# Side-chain changes in a minibinder for a putative Streptomyces regulatory protein

The site considered here, on a putative regulatory protein from Streptomyces, poses a mixed chemical problem. Aromatic and aliphatic side chains lie close to a surface rich in arginine, so a binder has to bury apolar groups while finding partners for charged ones or leaving them in water. All structures and binding effects described here are computed, and none is measured.

Target sequence: MGGQVGWPFLTPHARVLAAIARTPDARIRDIAFACQITERTAHTVVSDLERAGFLTRKRVGRRNHYVLHPERGRCHPAEVRLSVPALLVLLTG

The starting design is an 86-residue minibinder with three helices and a long acidic loop between the second and third. Each variant is made from the current lead, which at first is this design, and is compared with it.

Starting design: SKKEILRKIEKHPREGEDMYRDWERKNGNDEEYERKLREKRERDGEDDDDDDDIEIEDDENRAEIAQTFILHDILMLSLLRLYANA

A model of the two together, with the target as the first chain:
Amino acid sequence: MGGQVGWPFLTPHARVLAAIARTPDARIRDIAFACQITERTAHTVVSDLERAGFLTRKRVGRRNHYVLHPERGRCHPAEVRLSVPALLVLLTG
Amino acid sequence: SKKEILRKIEKHPREGEDMYRDWERKNGNDEEYERKLREKRERDGEDDDDDDDIEIEDDENRAEIAQTFILHDILMLSLLRLYANA
Repeated sequence: MGGQVGWPFLTPHARVLAAIARTPDARIRDIAFACQITERTAHTVVSDLERAGFLTRKRVGRRNHYVLHPERGRCHPAEVRLSVPALLVLLTG
Repeated sequence: SKKEILRKIEKHPREGEDMYRDWERKNGNDEEYERKLREKRERDGEDDDDDDDIEIEDDENRAEIAQTFILHDILMLSLLRLYANA
């Protein structure tokens, strides 16, 4: 019930990015649960985001720790890079 | 005009849903992934994060996929903001 009022029309990539912004040391299963997607999908989405430059990760003990780089994403020109920080504010607010 | 903005808003969610359904169909039933995940958890315990040990298919389009989905969502939210302020 609680999570269904949010953003059902947004793609998993935006939702995963927001989930990581809230919990930078989340496990893949934690991300999958928060986003209501399979663990396979969460794993793939995190990889997609990393290859696009929106995040980097470092293994710390049993967990990955993620650092977001919304300004580095290789989407489109500077307008898109400026918009990704705004997207994260809307999704985490 | 508000009417034109509404038409774009109505179209945008459907495009995102279509992109996601196509992507999920490709990724949603990977029994080999689930088997590898079970073996990893039996070997290393369930508290470890699984993303370093399980390979996913790597292709040259991964960055573009993320860029496309993120762009779609940014545009959708921008349209909603414009409508709310119009």

## 1. F69L

In binder helix 3, F69 packs against target T11 and H13. Replacing it with leucine is predicted to impair binding, and the starting design remains the lead. The variant has no reliable modelled pose, so its contacts are unknown. A smaller, branched side chain may cover this surface less well than a flat ring.

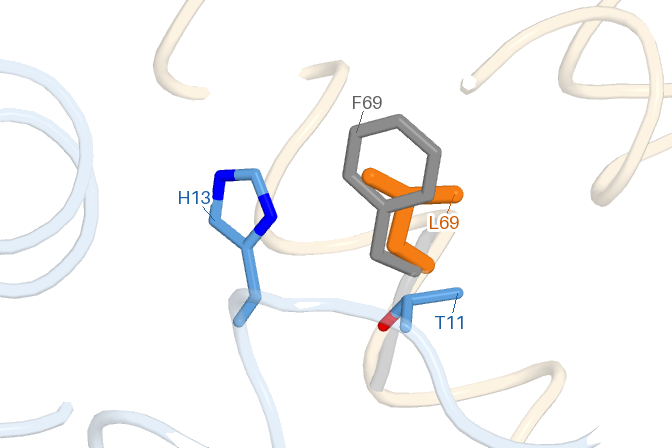
F69L beside target T11 and H13, with the old side chain in gray, the new one in orange and target residues in blue. Only one of the repeated predictions is pictured each time, with dashes for its possible hydrogen bonds; the text follows the consensus of the predictions, so the two can differ.

## 2. A63P

Binder A63, early in helix 3, rests against target R51 and A52. The proline variant ranks worse and is set aside. Its placement on the target is uncertain. Proline lacks an amide hydrogen and restricts the backbone, which could distort the helix where it meets the target.

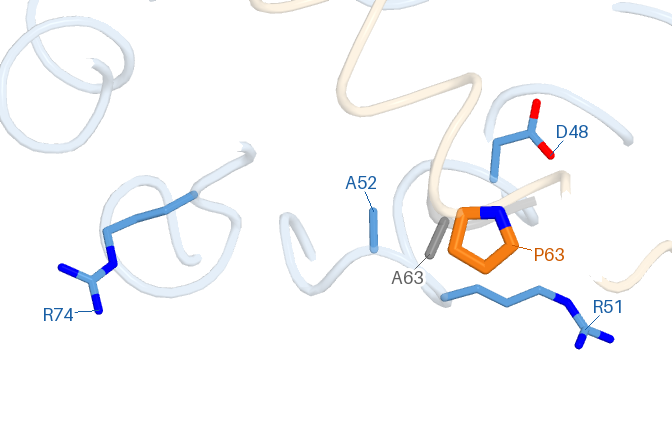
A63P with target D48, R51, A52 and R74.

## 3. A66T

One helical turn along, binder A66 contacts target D48 and L49. With threonine here the modelled interaction gets weaker, and alanine is kept. No dependable pose emerges. Threonine is bulkier and, being β-branched, less suited to a helix, so crowding and helix destabilization are both possible causes.

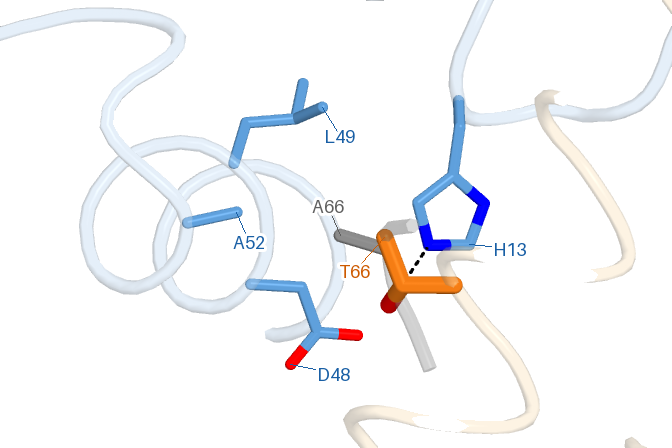
A66T with target H13, D48, L49 and A52.

## 4. I74L

I74, also in binder helix 3, packs against target S83, V84 and L87. The leucine variant is expected to be a weaker binder and is dropped. It cannot be positioned with confidence. Because the two residues are isomers of similar hydrophobicity, shape is the likelier explanation.

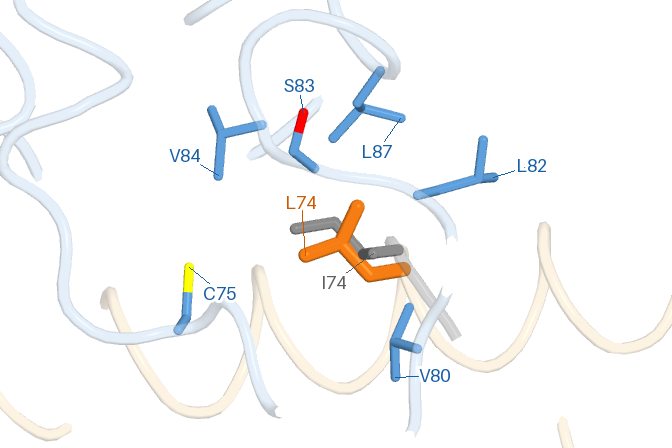
I74L with target C75, V80, L82, S83, V84 and L87.

## 5. F69H

This change puts an imidazole in place of the binder phenyl ring that lies on target T11 and H13. It ranks worse, so F69 stays. The pose is again unresolved. Histidine is aromatic but polar and leucine is apolar but not flat, so the pair of results suggests a preference for a broad, apolar ring.

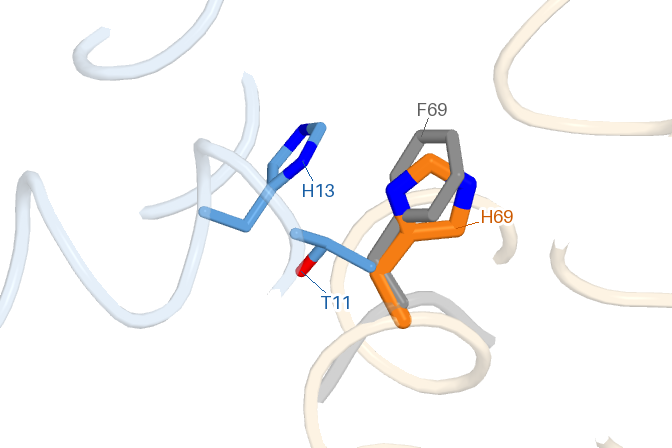
F69H with target T11 and H13.

## 6. L77N

L77 in binder helix 3 touches a hydrophobic group formed by target W7, L10, L87 and L90. Asparagine is predicted to impair binding and is not adopted. The model gives no trustworthy arrangement of the complex. A short polar side chain may reach these residues poorly, at least in the starting design.

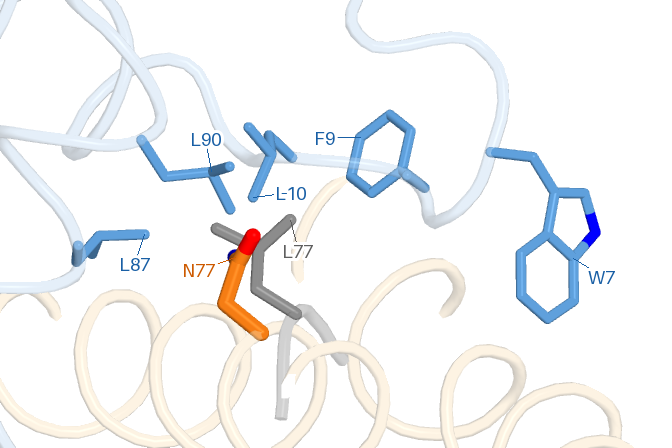
L77N with target W7, F9, L10, L87 and L90.

## 7. P13R

P13, in binder helix 1, packs against target F9. The arginine variant is expected to be a stronger binder and becomes the current lead.

Binder R13 still lies on target F9. Elsewhere, binder E46 gains a backbone hydrogen bond to target R27, binder R62 reaches target S47 and binder M76 reaches target L10, while binder I74 loses target L87. Arginine may present a longer surface to the aromatic ring, or removing proline may relax the helix. The contacts do not distinguish these explanations.

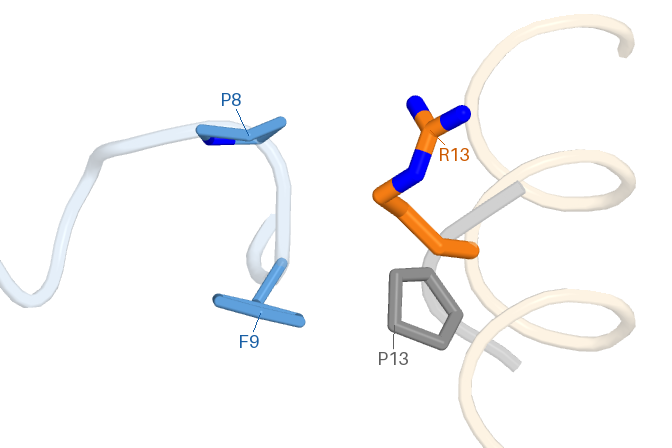
P13R with target P8 and F9.

## 8. D51E

In the binder's acidic loop, D51 packs against target I28 and H43 and makes a backbone hydrogen bond to the latter. It also forms a salt bridge with target R57 and a hydrogen bond to target N64. Glutamate leaves predicted binding essentially unchanged, and the lead retains aspartate.

Binder E51 preserves these interactions apart from the backbone hydrogen bond, although packing is lost between binder R41 and target R29 and between binder I56 and target T44. The loop appears able to accommodate a longer acidic side chain.

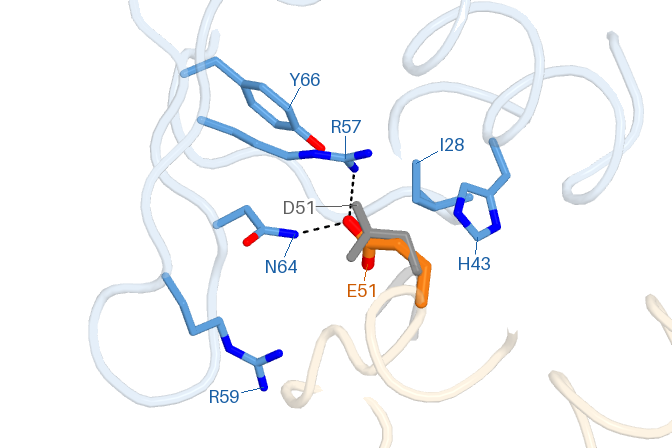
D51E with target I28, H43, R57, R59, N64 and Y66.

## 9. Y20W

Y20 in binder helix 1 contacts target P12. With tryptophan the modelled interaction gets stronger, and the change is carried forward.

Binder W20 keeps target P12 and extends to target H13, T41 and V45. The larger indole probably fills this partly apolar surface more completely, outweighing the packing lost between binder R41 and target R29 and between binder R62 and target S47.

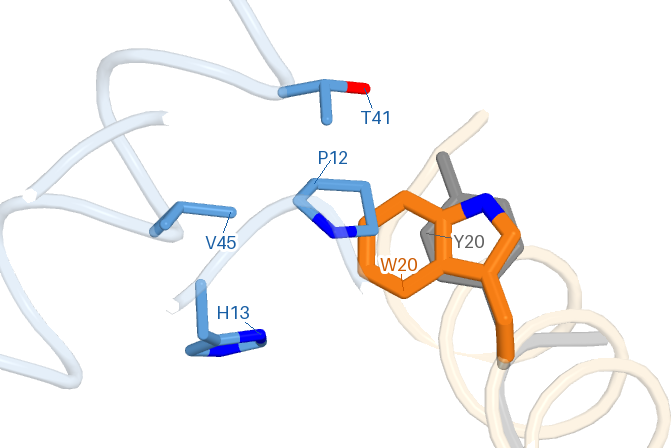
Y20W with target P12, H13, T41 and V45.

## 10. Y33L

Y33, in binder helix 2, packs against target R40 and H43 and hydrogen-bonds to the histidine. The leucine variant ranks about level with the current lead, which stays in place.

Binder L33 touches only target R40. That arginine gains a salt bridge with binder E34 and a backbone hydrogen bond with binder G28, but loses its bridge with binder D30. This exchange of partners may offset the lost histidine contact.

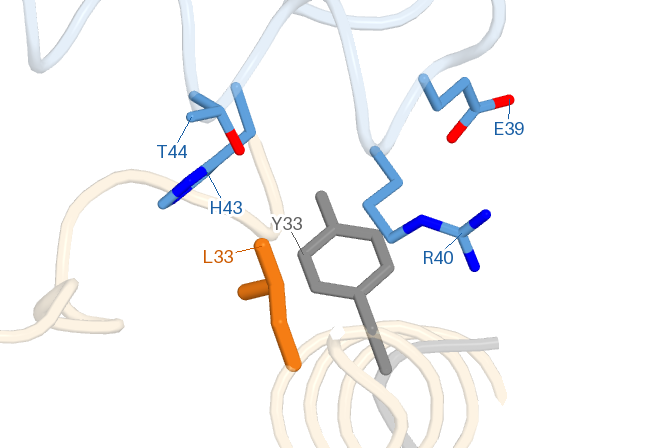
Y33L with target E39, R40, H43 and T44.

## 11. L71F

L71 in binder helix 3 only grazes target H76 and E79. Phenylalanine makes no clear difference to predicted binding and is not retained. The new ring packs against target C75, but a contact at the margin of the interface may bury too little surface to matter.

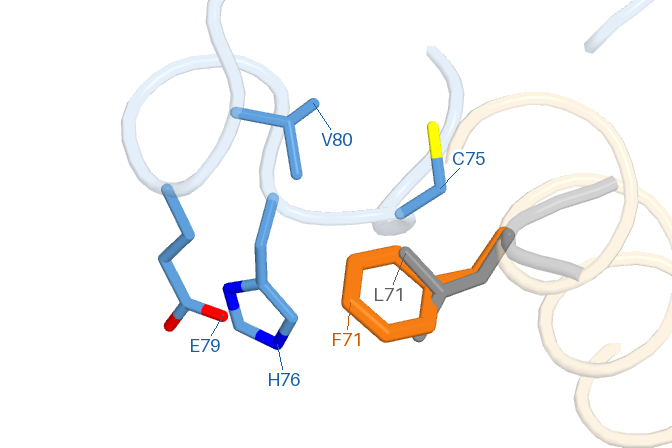
L71F with target C75, H76, E79 and V80.

## 12. Y33K

Lysine replaces binder Y33, the residue that packs on target R40 and both packs on and hydrogen-bonds to target H43. The modelled interaction is about as strong as before, and tyrosine remains.

Binder K33 contacts only target R40, which loses its salt bridge with binder D30 and gains packing from binder L37. Since both leucine and lysine are tolerated, the tyrosine's ring and hydrogen bond seem dispensable.

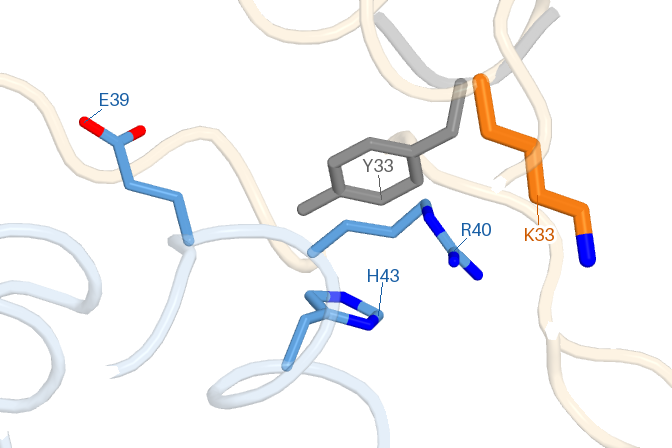
Y33K with target E39, R40 and H43.

## 13. L77E

In the current lead, L77 of helix 3 packs against target L10, L87 and L90. The glutamate variant ranks about the same, so leucine is kept.

Binder E77 still touches target L87 and L90 but not L10. Glutamate's longer chain may preserve packing that asparagine could not while leaving its charge exposed. However, L77N was tested before P13R and Y20W, which may have made this position less important.

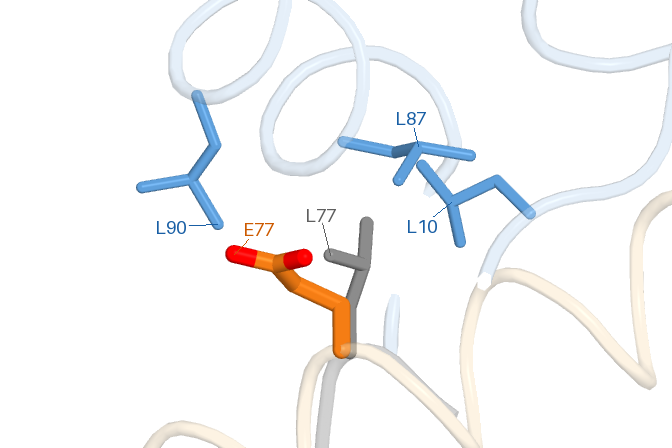
L77E with target L10, L87 and L90.

## 14. D59E

D59, in the binder loop before helix 3, makes only marginal contact with target R51. Predicted binding is little affected by glutamate, and the lead is unchanged. Binder E59 has no persistent target contact, consistent with a conservative change at a largely exposed position.

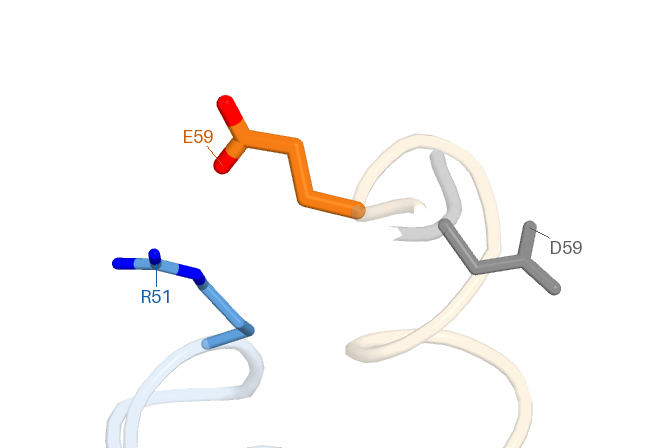
D59E with target R51.

## 15. D49G

D49 in the binder's acidic loop packs against target R27. It hydrogen-bonds to the backbone of target I28 and to target N64, and pairs backbone to backbone with target R62. Glycine is predicted to improve binding, and this variant becomes the current lead.

Binder G49 makes a backbone hydrogen bond to target R29, and its neighbours change partners. Binder D47 trades a salt bridge with target R27 for one with target R62, while binder D48 bridges to target R27 and gains a backbone hydrogen bond to target R63. Glycine's flexibility plausibly lets the crowded acidic loop settle more favorably among the arginines.

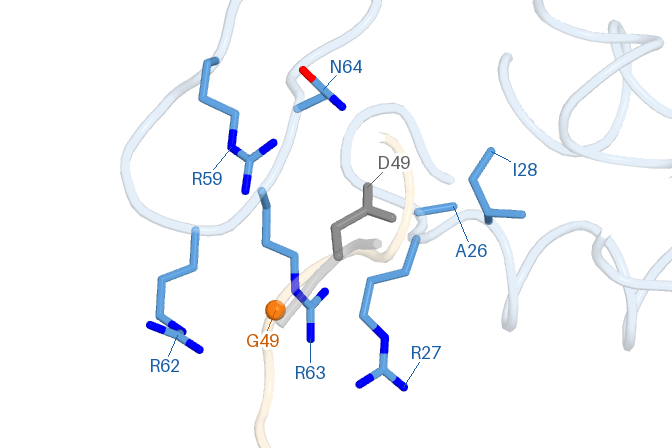
D49G with target A26, R27, I28, R59, R62, R63 and N64.

## 16. N27R

At the end of binder helix 1, N27 packs against target T44 and makes a backbone hydrogen bond to target R40. The arginine variant ranks better and takes over as lead.

Binder R27 now hydrogen-bonds to target T44 as well as packing on it, although it brings positive charge near target R40. That residue gains a salt bridge with binder E57 and a backbone hydrogen bond with binder G28. Binder D48 also bridges to target R62, whereas binder W23 loses target H13, T41 and V45. The new polar interactions may outweigh the repulsion and lost packing, but the gain cannot be assigned to any one contact.

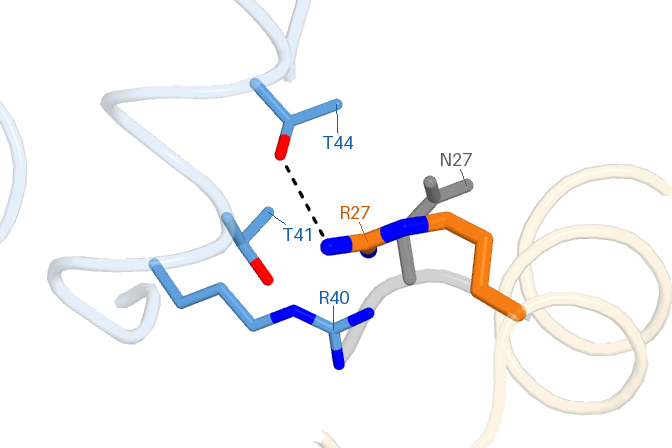
N27R with target R40, T41 and T44, showing the old binder superimposed on the new pose.

## 17. Q67E

Q67 in binder helix 3 packs against target R74 and C75 and hydrogen-bonds to the backbone of the arginine. The glutamate variant is expected to bind about equally well and is not carried forward.

Binder E67 keeps only the packing on target R74. General attraction to the arginine may compensate for the missing hydrogen bond, though no salt bridge appears.

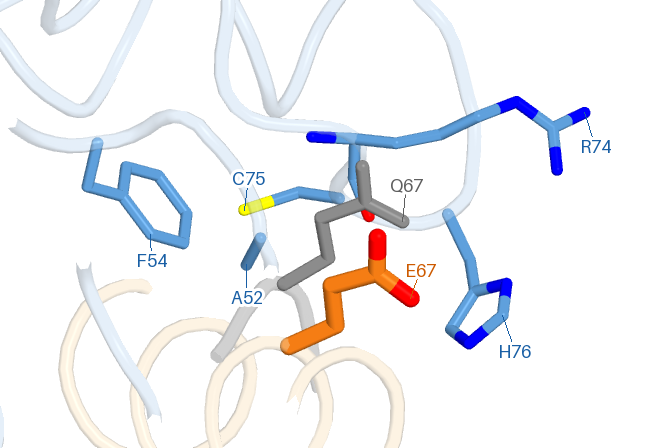
Q67E with target A52, F54, R74, C75 and H76.

## 18. R7L

R7 in binder helix 1 has no consistent contact with the target. Leucine leaves the ranking effectively the same, and arginine stays. Binder L7 does not engage the target either, which probably explains the indifference.

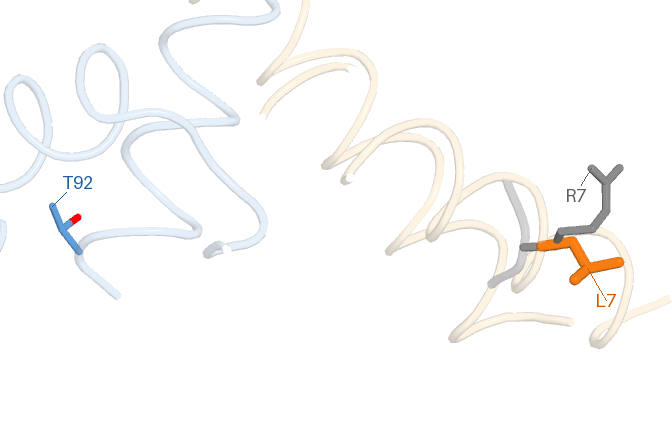
R7L with target T92.

## The final design

The best design carries P13R/Y20W/N27R/D49G. It ranks far better than the starting design, and its interface is predicted with confidence.

Final design: SKKEILRKIEKHRREGEDMWRDWERKRGNDEEYERKLREKRERDGEDDGDDDDIEIEDDENRAEIAQTFILHDILMLSLLRLYANA

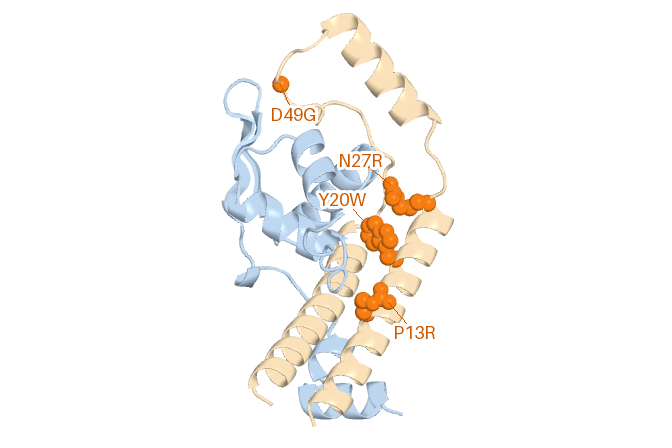
The final complex, with the target in pale blue, the binder in pale orange and side chains that differ from the start as orange spheres.

## What the predictions favor at this site

Binder helix 3 supplies a closely fitted face. The predictions favor alanine at positions 63 and 66, against target D48, L49, R51 and A52, and phenylalanine at 69, against target T11 and H13. Binder I70 and D73 also lie on this face, the latter hydrogen-bonding to target T11, but neither was varied. Changes to avoid, all tested on the starting design, are proline at 63, threonine at 66, leucine or histidine at 69, leucine at 74 and asparagine at 77. Binder residues 74 and 77 make no steady contact in the final model, so their importance may depend on the rest of the design.

In binder helix 1, the predictions favor arginine over proline at 13, next to target F9. They also favor a large aromatic at 20, spanning target P12, H13, T41 and V45, and arginine at 27, reaching target T44.

The target's arginines R29, R59 and R62 are met by the binder's acidic loop, where flexibility at position 49 appears helpful. In the final model, binder D50 makes the contacts that D49 once made, suggesting that the loop shifts by a residue. The changes tried at binder positions 7, 33, 51, 59, 67 and 71 offer no clear predicted gain, so an added contact or charge is not in itself an improvement.